# A nanobody against the ubiquitin-like domain of rat SUMO3

The target is the ubiquitin-like domain of rat small ubiquitin-related modifier 3 (SUMO3).

Target sequence: DHINLKVAGQDGSVVQFKIKRHTPLSKLMKAYCERQGLSMRQIRFRFDGQPINETDTPAQLEMEDEDTIDVFQQQTGG

Starting nanobody, numbered sequentially along the chain: QVQLVESGGGLVQAGGSLRLSCAASGFAVSNADDHWYRQAPGKEREWVAAILKIGGSTHYADSVKGRFTISRDNAKNTVYLQMNSLKPEDTAVYYCNVEIYYSSDVAFEYWGQGTQVTVSA

Backbone model:
């Protein structure tokens, strides 16, 4: 009932996770931020080029084993 | 940094024994679910054994039950796989894998580089 996902940063880093298919991806995103020492406000998470919403689950986004989530810096108007 | 380094593989005759070690750093093996996997040439990676964080309970694939024993030494921060009564079909690269839980639903996952075990007839 779990799938394996990779979270890839722009610096080439990869963190691997195991997550239940029906768990909100916000839990994974929080775990990533804590490990990387980042704030959720500083970065964006995308799957297949689309933003991941807080309530999205791997099942809802039809993610498969070994799929990759991409992390990008949040652009500011500055 | 979490690191896993496997050792103890080698060439052994059928019926023989080997003990694999997975030396861990960056976390305590007692705080993770620790696993061994193996992958034979041309085959998919298969799960072999686990020793769980909670209760330290052990679990085995049917193909190795009664022959292999997983254990850990918390003082040395090392996970072991004792392999007895080895068969040619046990030939594979053996990988250490750990799951470090962030929550009940989300875990970080780490793999070692693997150690080759070859069992000759």
């Amino acid at each position: 009932d779990h799938i394996n996902l990779k979270v890839a940063g722009q610096d080439g880093s990869v963190v691997q996770f195991k997550i239940k298919r029906h768990t909100p991806l916000s839990k994974l995103m929080k775990a990533y931020c804590e490990r990387q020492g980042l704030s959720m406000r500083q970065i964006r998470f995308r799957f297949d080029g689309q933003p991941i919403n807080e309530t999205d689950t791997p099942a809802q986004l039809e993610m498969e084993d070994e799929d990759t989530i991409d992390v990008f810096q949040q652009q500011t108007g500055g | 940094q979490v690191q896993l380094v496997e050792s103890g593989g080698g060439l052994v005759q059928a019926g023989g024994s080997l003990r694999l070690s997975c030396a861990a750093s960056g976390f305590a093996v007692s705080n993770a679910d620790d696993h061994w996997y193996r992958q034979a040439p041309g085959k998919e990676r298969e799960w072999v054994a686990a020793i769980l964080k909670i209760g330290g309970s052990t679990h085995y694939a049917d193909s190795v039950k009664g022959r292999f024993t997983i254990s850990r030494d918390n003082a040395k921060n090392t996970v072991y796989l004792q392999m007895n009564s080895l068969k040619p079909e046990d030939t594979a690269v053996y990988y250490c894998n750990v799951e470090i839980y962030y929550s009940s639903d989300v875990a970080f996952e780490y793999w070692g580089q693997g150690t080759q075990v070859t069992v000759s007839a």

All structures and effects on binding described here are a model's predictions, plausible but not measured.

## CDR3 and the target's strand and helix

Trial 1 puts glutamate in place of Ser104 and valine in place of Phe108, both in the binder's CDR3 loop, and is predicted to boost binding. Phe108 lay against the target's Val15, Phe17, Ala31 and Arg35, between a strand and a helix. The smaller valine keeps only Phe17 and Arg35, while Glu104 merely grazes the target's His2 and Lys20. Elsewhere, the binder's Gly26 backbone and Tyr102 pick up the target's Arg35, and its Glu109 forms a salt bridge with the target's Lys18, although Tyr102 loses a hydrogen bond. This rearrangement may explain the gain, but neither mutation can be credited alone. The variant becomes the best design so far.

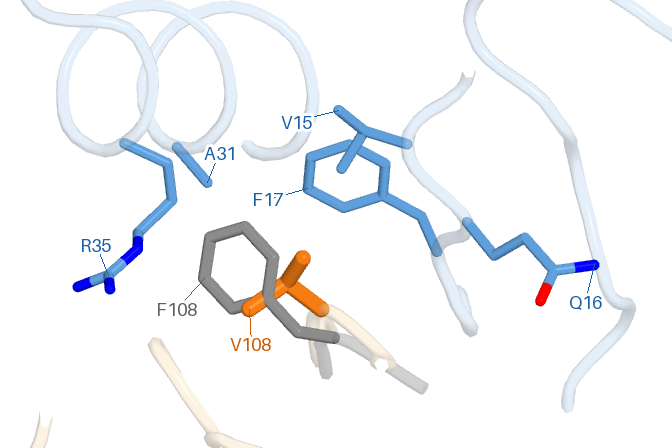
Valine in place of Phe108 near the target's Val15, Phe17, Ala31 and Arg35, with the old side chain gray, the new one orange and target residues blue. In every panel, a dashed line is a polar contact in that particular model; only those that persist from model to model count as bonds in the text.

With leucine in place of Ile100 and glutamate in place of Tyr110, trial 2 underperforms in silico. Both original residues brushed the target's Arg35. Leu100 makes no lasting contact, and Glu110 forms a salt bridge with that arginine, but the binder's Gly26 and Tyr102 let go of it. An exposed charge pair may be poor compensation, since water competes for both partners.

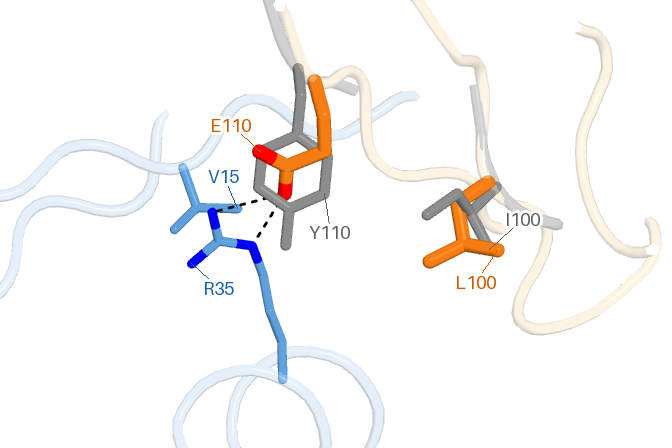
Glutamate in place of Tyr110 and leucine in place of Ile100, with the target's Val15 and Arg35.

Trial 3 brings aspartate in place of Glu99, asparagine in place of Tyr102 and glutamate in place of Asp105. Predicted binding is sharply reduced, and no reliable complex emerges. Glu99 had paired with the target's Lys18, and Tyr102 had covered Ala31, Glu34 and Arg35 on its helix. Asp105 had bridged the target's Lys20 and Lys27 and hydrogen-bonded to its Thr23. Losing the aromatic ring or lengthening that well-connected acid could each be costly, but the trial cannot separate the mutations.

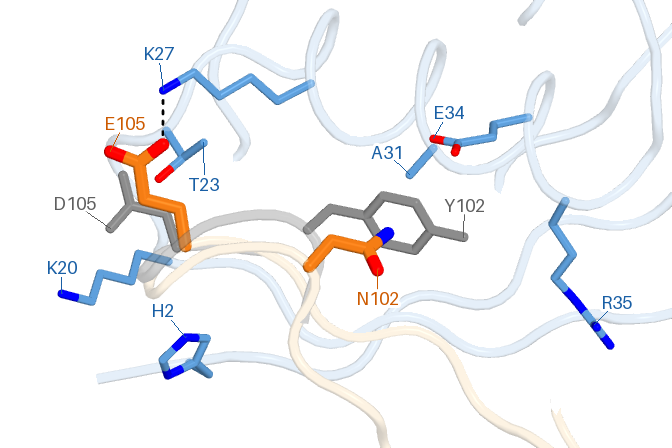
Glutamate in place of Asp105 and asparagine in place of Tyr102, with the target's Lys20, Thr23, Lys27, Ala31, Glu34 and Arg35.

## Along the edge of the target's sheet

Tyrosine in place of Glu109, in trial 4, is expected to enhance affinity. The backbone hydrogen bond to the target's Gln16 survives, while the salt bridge to its Lys18 goes. In exchange, the tyrosine rests against the target's Asn4, Gln16, Phe17 and Lys18 and adds hydrogen bonds to Asn4 and Gln16. A broad side chain with a polar tip seems to suit this polar sheet surface, and Tyr109 joins the best design so far.

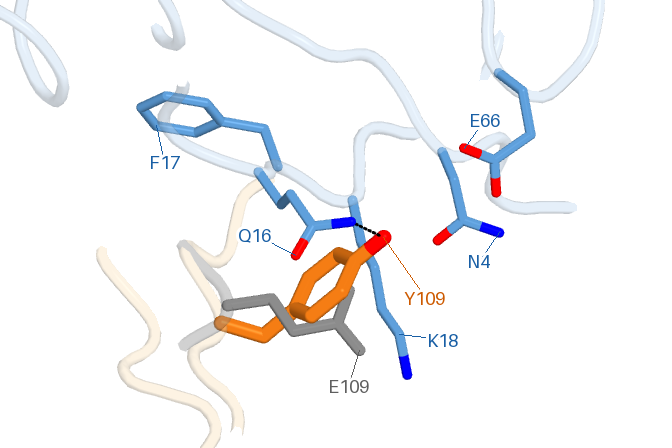
Tyrosine in place of Glu109, beside the target's Asn4, Gln16, Phe17 and Lys18.

Trial 5 combines serine in place of Gly26 and isoleucine in place of Phe27, both in CDR1, with glycine in place of Ala107. Together they are predicted to impair binding. Ser26 loses the backbone hydrogen bond to the target's Arg35, and Ile27 only skims that residue, as the phenylalanine did. Gly107 still pairs backbone to backbone with the target's Lys18, but its flexibility may make the loop harder to hold in shape.

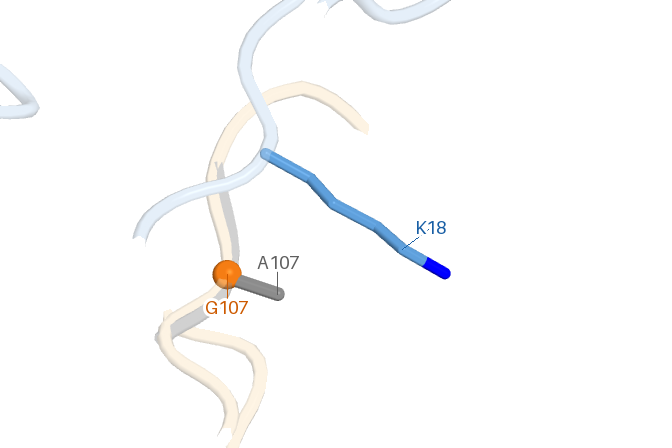
Glycine in place of Ala107, next to the target's Lys18.

## The groove and the positions around it

In trial 6, phenylalanine in place of Val108 is predicted to diminish binding greatly. The ring regains the target's Val15 and Ala31 alongside Phe17 and Arg35. However, hydrogen bonds vanish between the binder's Gly26, Asp105 and Tyr109 and the target's Arg35, Thr23 and Gln16, respectively. With these particular neighbours, filling the groove between strand and helix may shift the rest of the loop.

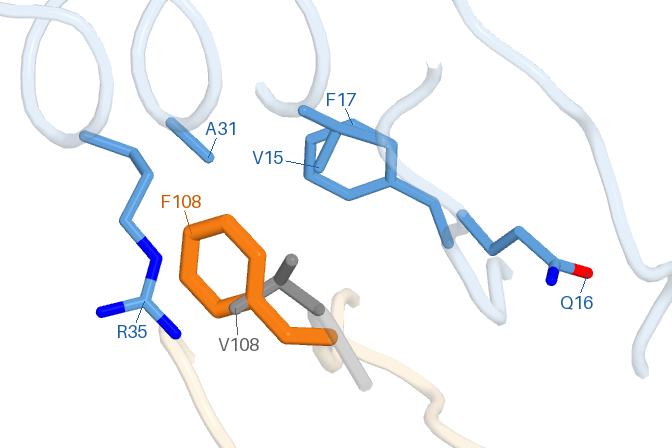
Phenylalanine in place of Val108, among the target's Val15, Phe17, Ala31 and Arg35.

Trial 7 tries aspartate in place of Glu99 and arginine in place of Tyr109, and predicted binding is reduced. Asp99 keeps the salt bridge to the target's Lys18. Arg109 retains much of the tyrosine's footprint, but loses the packing on the target's Asn4 and the side-chain hydrogen bond to its Gln16. The binder's Gly26 also releases the target's Arg35. Since its Glu104, Tyr110 and Trp111 all gain polar contacts, the contacts do not clearly explain the decline.

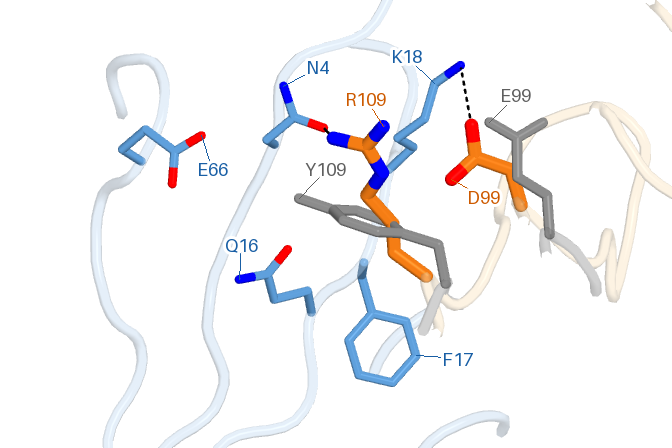
Arginine in place of Tyr109 and aspartate in place of Glu99, with the target's Asn4, Gln16, Phe17 and Lys18.

Valine in place of Glu99 leaves predicted binding essentially unchanged in trial 8. The salt bridge to the target's Lys18 disappears, as does the packing of the binder's Tyr109 on the target's Asn4. That bridge apparently contributes little here, and the best design so far keeps Glu99.

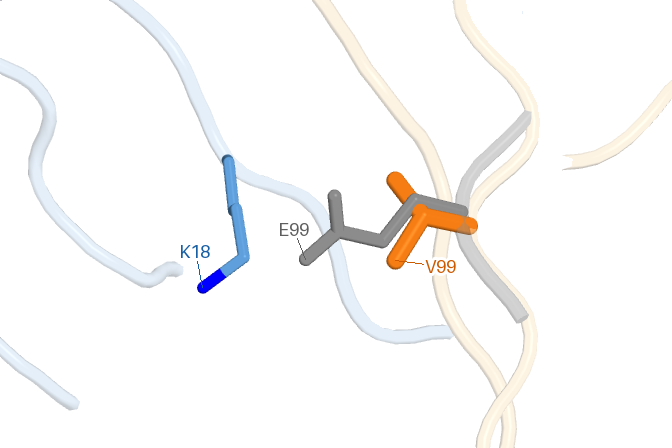
Valine in place of Glu99, near the target's Lys18.

Trial 9 takes aspartate in place of Glu99, phenylalanine in place of Val108 and arginine in place of Tyr109. The combination outperforms the best design so far in silico and replaces it. Phe108 spans the target's Val15, Phe17, Ala31 and Arg35, Asp99 pairs with its Lys18, and Arg109 lies across its Asn4, Gln16, Phe17 and Lys18. The binder's Gly26 loses its hydrogen bond, but Tyr101 and Tyr102 gain hydrogen bonds to the target's Lys18 and Glu34, and Glu104 bridges to its Lys20.

These same mutations fared poorly when split between trials 6 and 7, so their effects are not additive. Perhaps the flexible arginine accommodates the loop position that Phe108 requires more easily than a rigid tyrosine does.

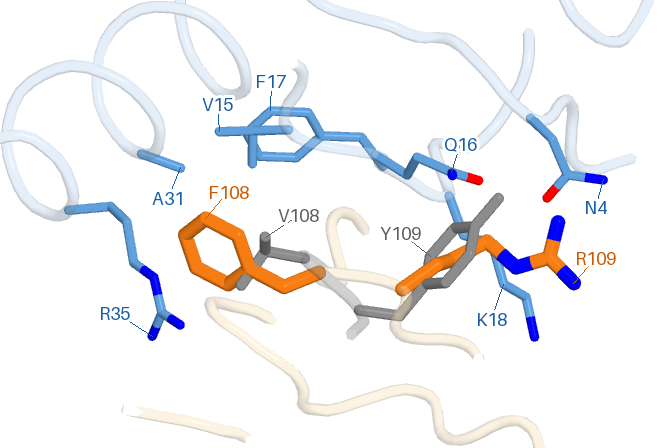
Arginine in place of Tyr109 and phenylalanine in place of Val108, with the target's Asn4, Val15, Gln16, Phe17, Lys18, Ala31 and Arg35.

## CDR1, CDR2 and the flanks of CDR3

Trial 10 places threonine in place of Ala28 in CDR1 and threonine in place of Ser57 in CDR2, with no appreciable change in predicted binding. Neither position holds the target before or after. The salt bridge from the binder's Glu104 to the target's Lys20 drops out, suggesting that it is marginal. Neither mutation is kept.

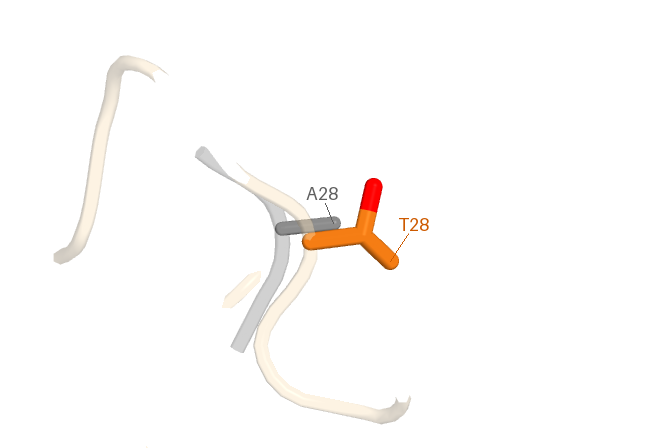
Threonine in place of Ala28, with no target residue near enough to show.

Tryptophan in place of Asp99 and proline in place of Tyr102, in trial 11, are expected to reduce affinity. Trp99 trades the salt bridge for packing on the target's Gln16, Phe17 and Lys18. Pro102 only grazes the target's Ala31, giving up the tyrosine's packing and hydrogen bond at Glu34. Despite a few gains elsewhere, the binder's Phe108 slips off the target's Val15, and Asp105 loses its hydrogen bond to the target's Thr23. A looser hold on the helix is a plausible cause, though the tryptophan may contribute.

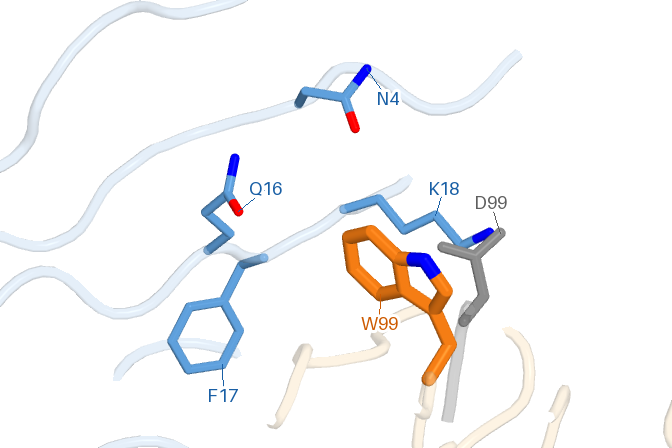
Tryptophan in place of Asp99, beside the target's Gln16, Phe17 and Lys18.

Trial 12 tests threonine in place of Ala28 alone, and predicted binding stays about level. The position remains clear of the target. The links from the binder's Tyr101 and Glu104 to the target's Lys18 and Lys20 lapse at no evident cost.

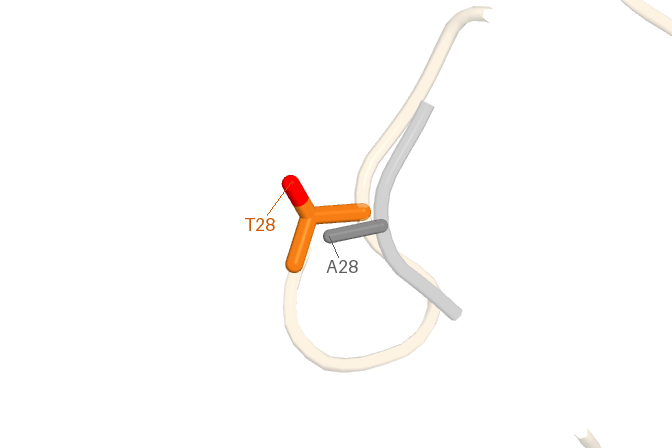
Threonine in place of Ala28, with no target residue in range.

For threonine in place of Asn31, trial 13, predicted binding is unchanged. Neither side chain at this CDR1 position settles against the target, and only the bridge from the binder's Glu104 is lost.

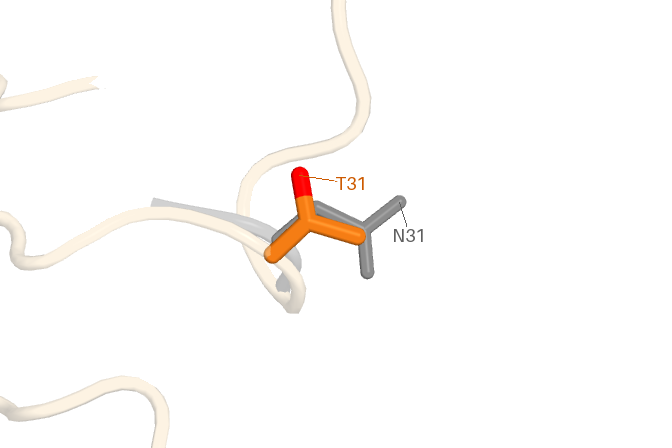
Threonine in place of Asn31, with no target residue close by.

Trial 14 introduces isoleucine in place of Asp34, threonine in place of Ser57 and isoleucine in place of Thr58, and is predicted to diminish binding. None of these binder positions engages the target before or after, and only Tyr101's hydrogen bond to the target's Lys18 goes. The contacts do not explain the result.

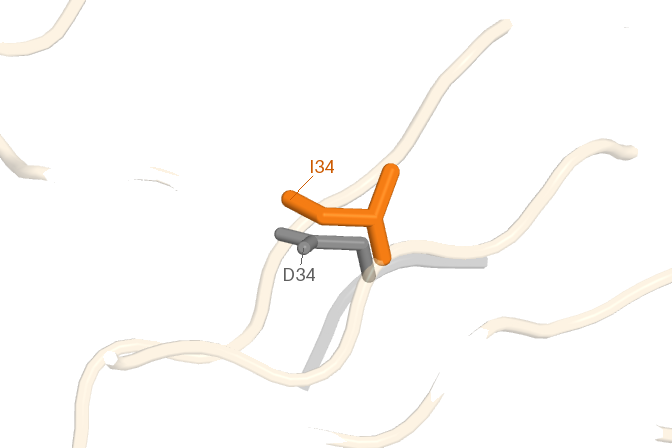
Isoleucine in place of Asp34, with no target residue close enough to draw.

Aspartate in place of Tyr102 and proline in place of Ala107, in trial 15, are predicted to impair binding severely, leaving no credible bound arrangement. Tyr102 had rested on the target's Ala31 and Glu34, where an aspartate would offer less surface and face a like charge. Ala107 had paired with the backbone of the target's Lys18, and proline lacks the amide hydrogen that such pairing commonly uses. Either could be responsible.

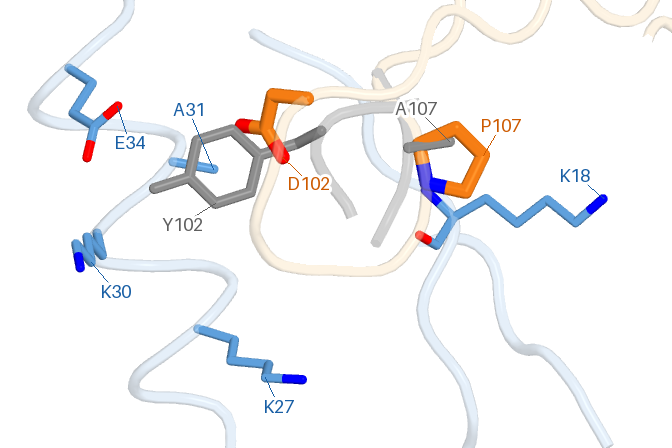
Aspartate in place of Tyr102 and proline in place of Ala107, overlaid on the earlier design's pose with the target's Lys18, Ala31 and Glu34.

Trial 16, isoleucine in place of Thr58 by itself, performs about the same in silico as the best design so far. This CDR2 position stays off the target. Since Thr57 was also tolerated in trial 10, suspicion for trial 14 falls on the binder's Ile34 or on the combination, perhaps through an effect on loop support.

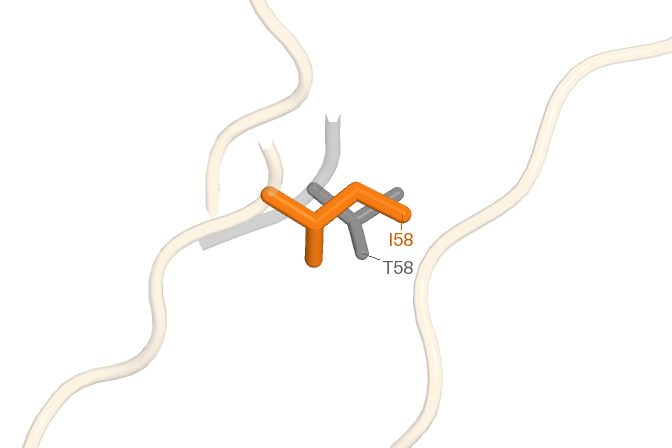
Isoleucine in place of Thr58, with no target residue nearby.

## CDR3 beside the target's lysines

With arginine in place of Lys53 and threonine in place of Arg109, trial 17 is expected to reduce affinity. Position 53, in CDR2, has no lasting target contact either way. Thr109 keeps the backbone bond to the target's Gln16 and still touches its Phe17 and Lys18, but no longer reaches Asn4 or packs on Gln16. The binder's Tyr101, Glu104 and Asp105 each lose a polar contact too. The shorter side chain at 109 is the likelier cause.

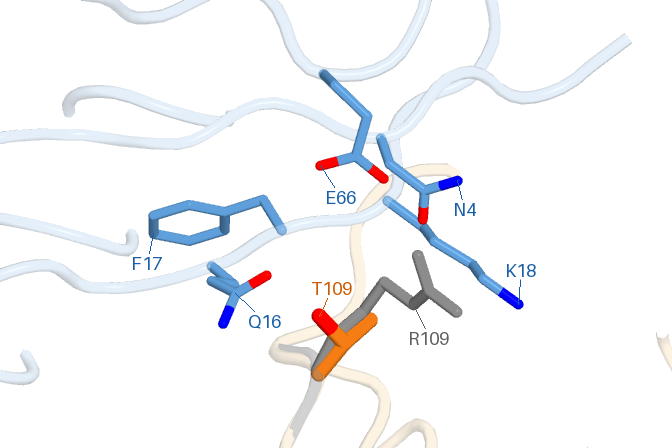
Threonine in place of Arg109, with the target's Asn4, Gln16, Phe17 and Lys18.

Trial 18 has threonine in place of Asp105 and glycine in place of Arg109, and underperforms heavily in silico. No dependable complex is predicted. Threonine cannot supply the charge that paired with the target's Lys20 and Lys27, and glycine has no side chain to cover its sheet. Removing both holds at once probably unseats the loop.

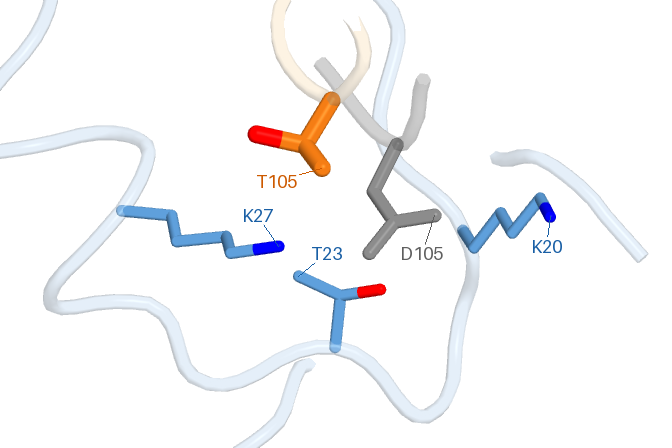
Threonine in place of Asp105, superimposed on the earlier design's pose with the target's Lys20, Thr23 and Lys27.

## The whole interface

The best design overall comes from trial 9: QVQLVESGGGLVQAGGSLRLSCAASGFAVSNADDHWYRQAPGKEREWVAAILKIGGSTHYADSVKGRFTISRDNAKNTVYLQMNSLKPEDTAVYYCNVDIYYSEDVAFRYWGQGTQVTVSA

It differs from the start by Asp99, Glu104 and Arg109, with Phe108 restored. Its predicted binding is greatly improved, and its interface is modelled with confidence.

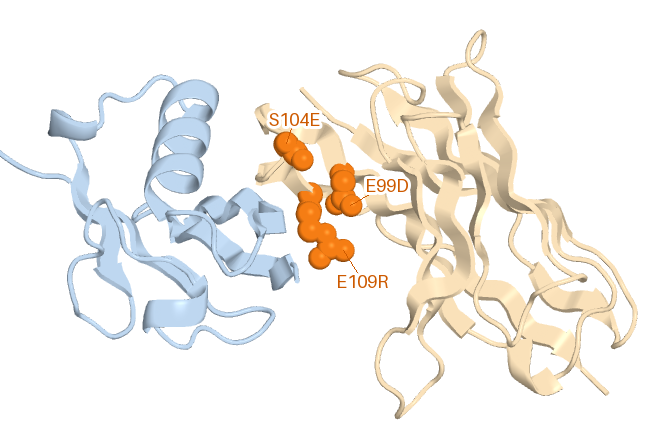
The final complex, with the target pale blue, the binder pale orange and side chains that differ from the start as orange spheres.

The predictions favor a CDR3 that runs along the target's strand, with binder positions 105, 107 and 109 pairing backbone to backbone with the target's Lys20, Lys18 and Gln16. The binder's Val106 and Phe108 supply hydrophobic packing around the target's Phe17. Position 109 does best with a long or broad side chain that can hydrogen-bond to the target's Asn4, and it must be chosen together with 108: tyrosine suits Val108, whereas arginine, alongside Asp99, suits Phe108.

The predictions also favor keeping the binder's Asp105 between the target's Lys20 and Lys27, and Tyr102 and Tyr110 against its helix, although these were only ever changed alongside other positions. The salt bridges from binder positions 99 and 104 look less important, and conservative or single mutations at 28, 31, 57 and 58 offer no predicted gain. Subject to the same caution about combined mutations, avoid proline or glycine in the strand-pairing segment, short side chains at 102 or 109, and isoleucine at binder position 34.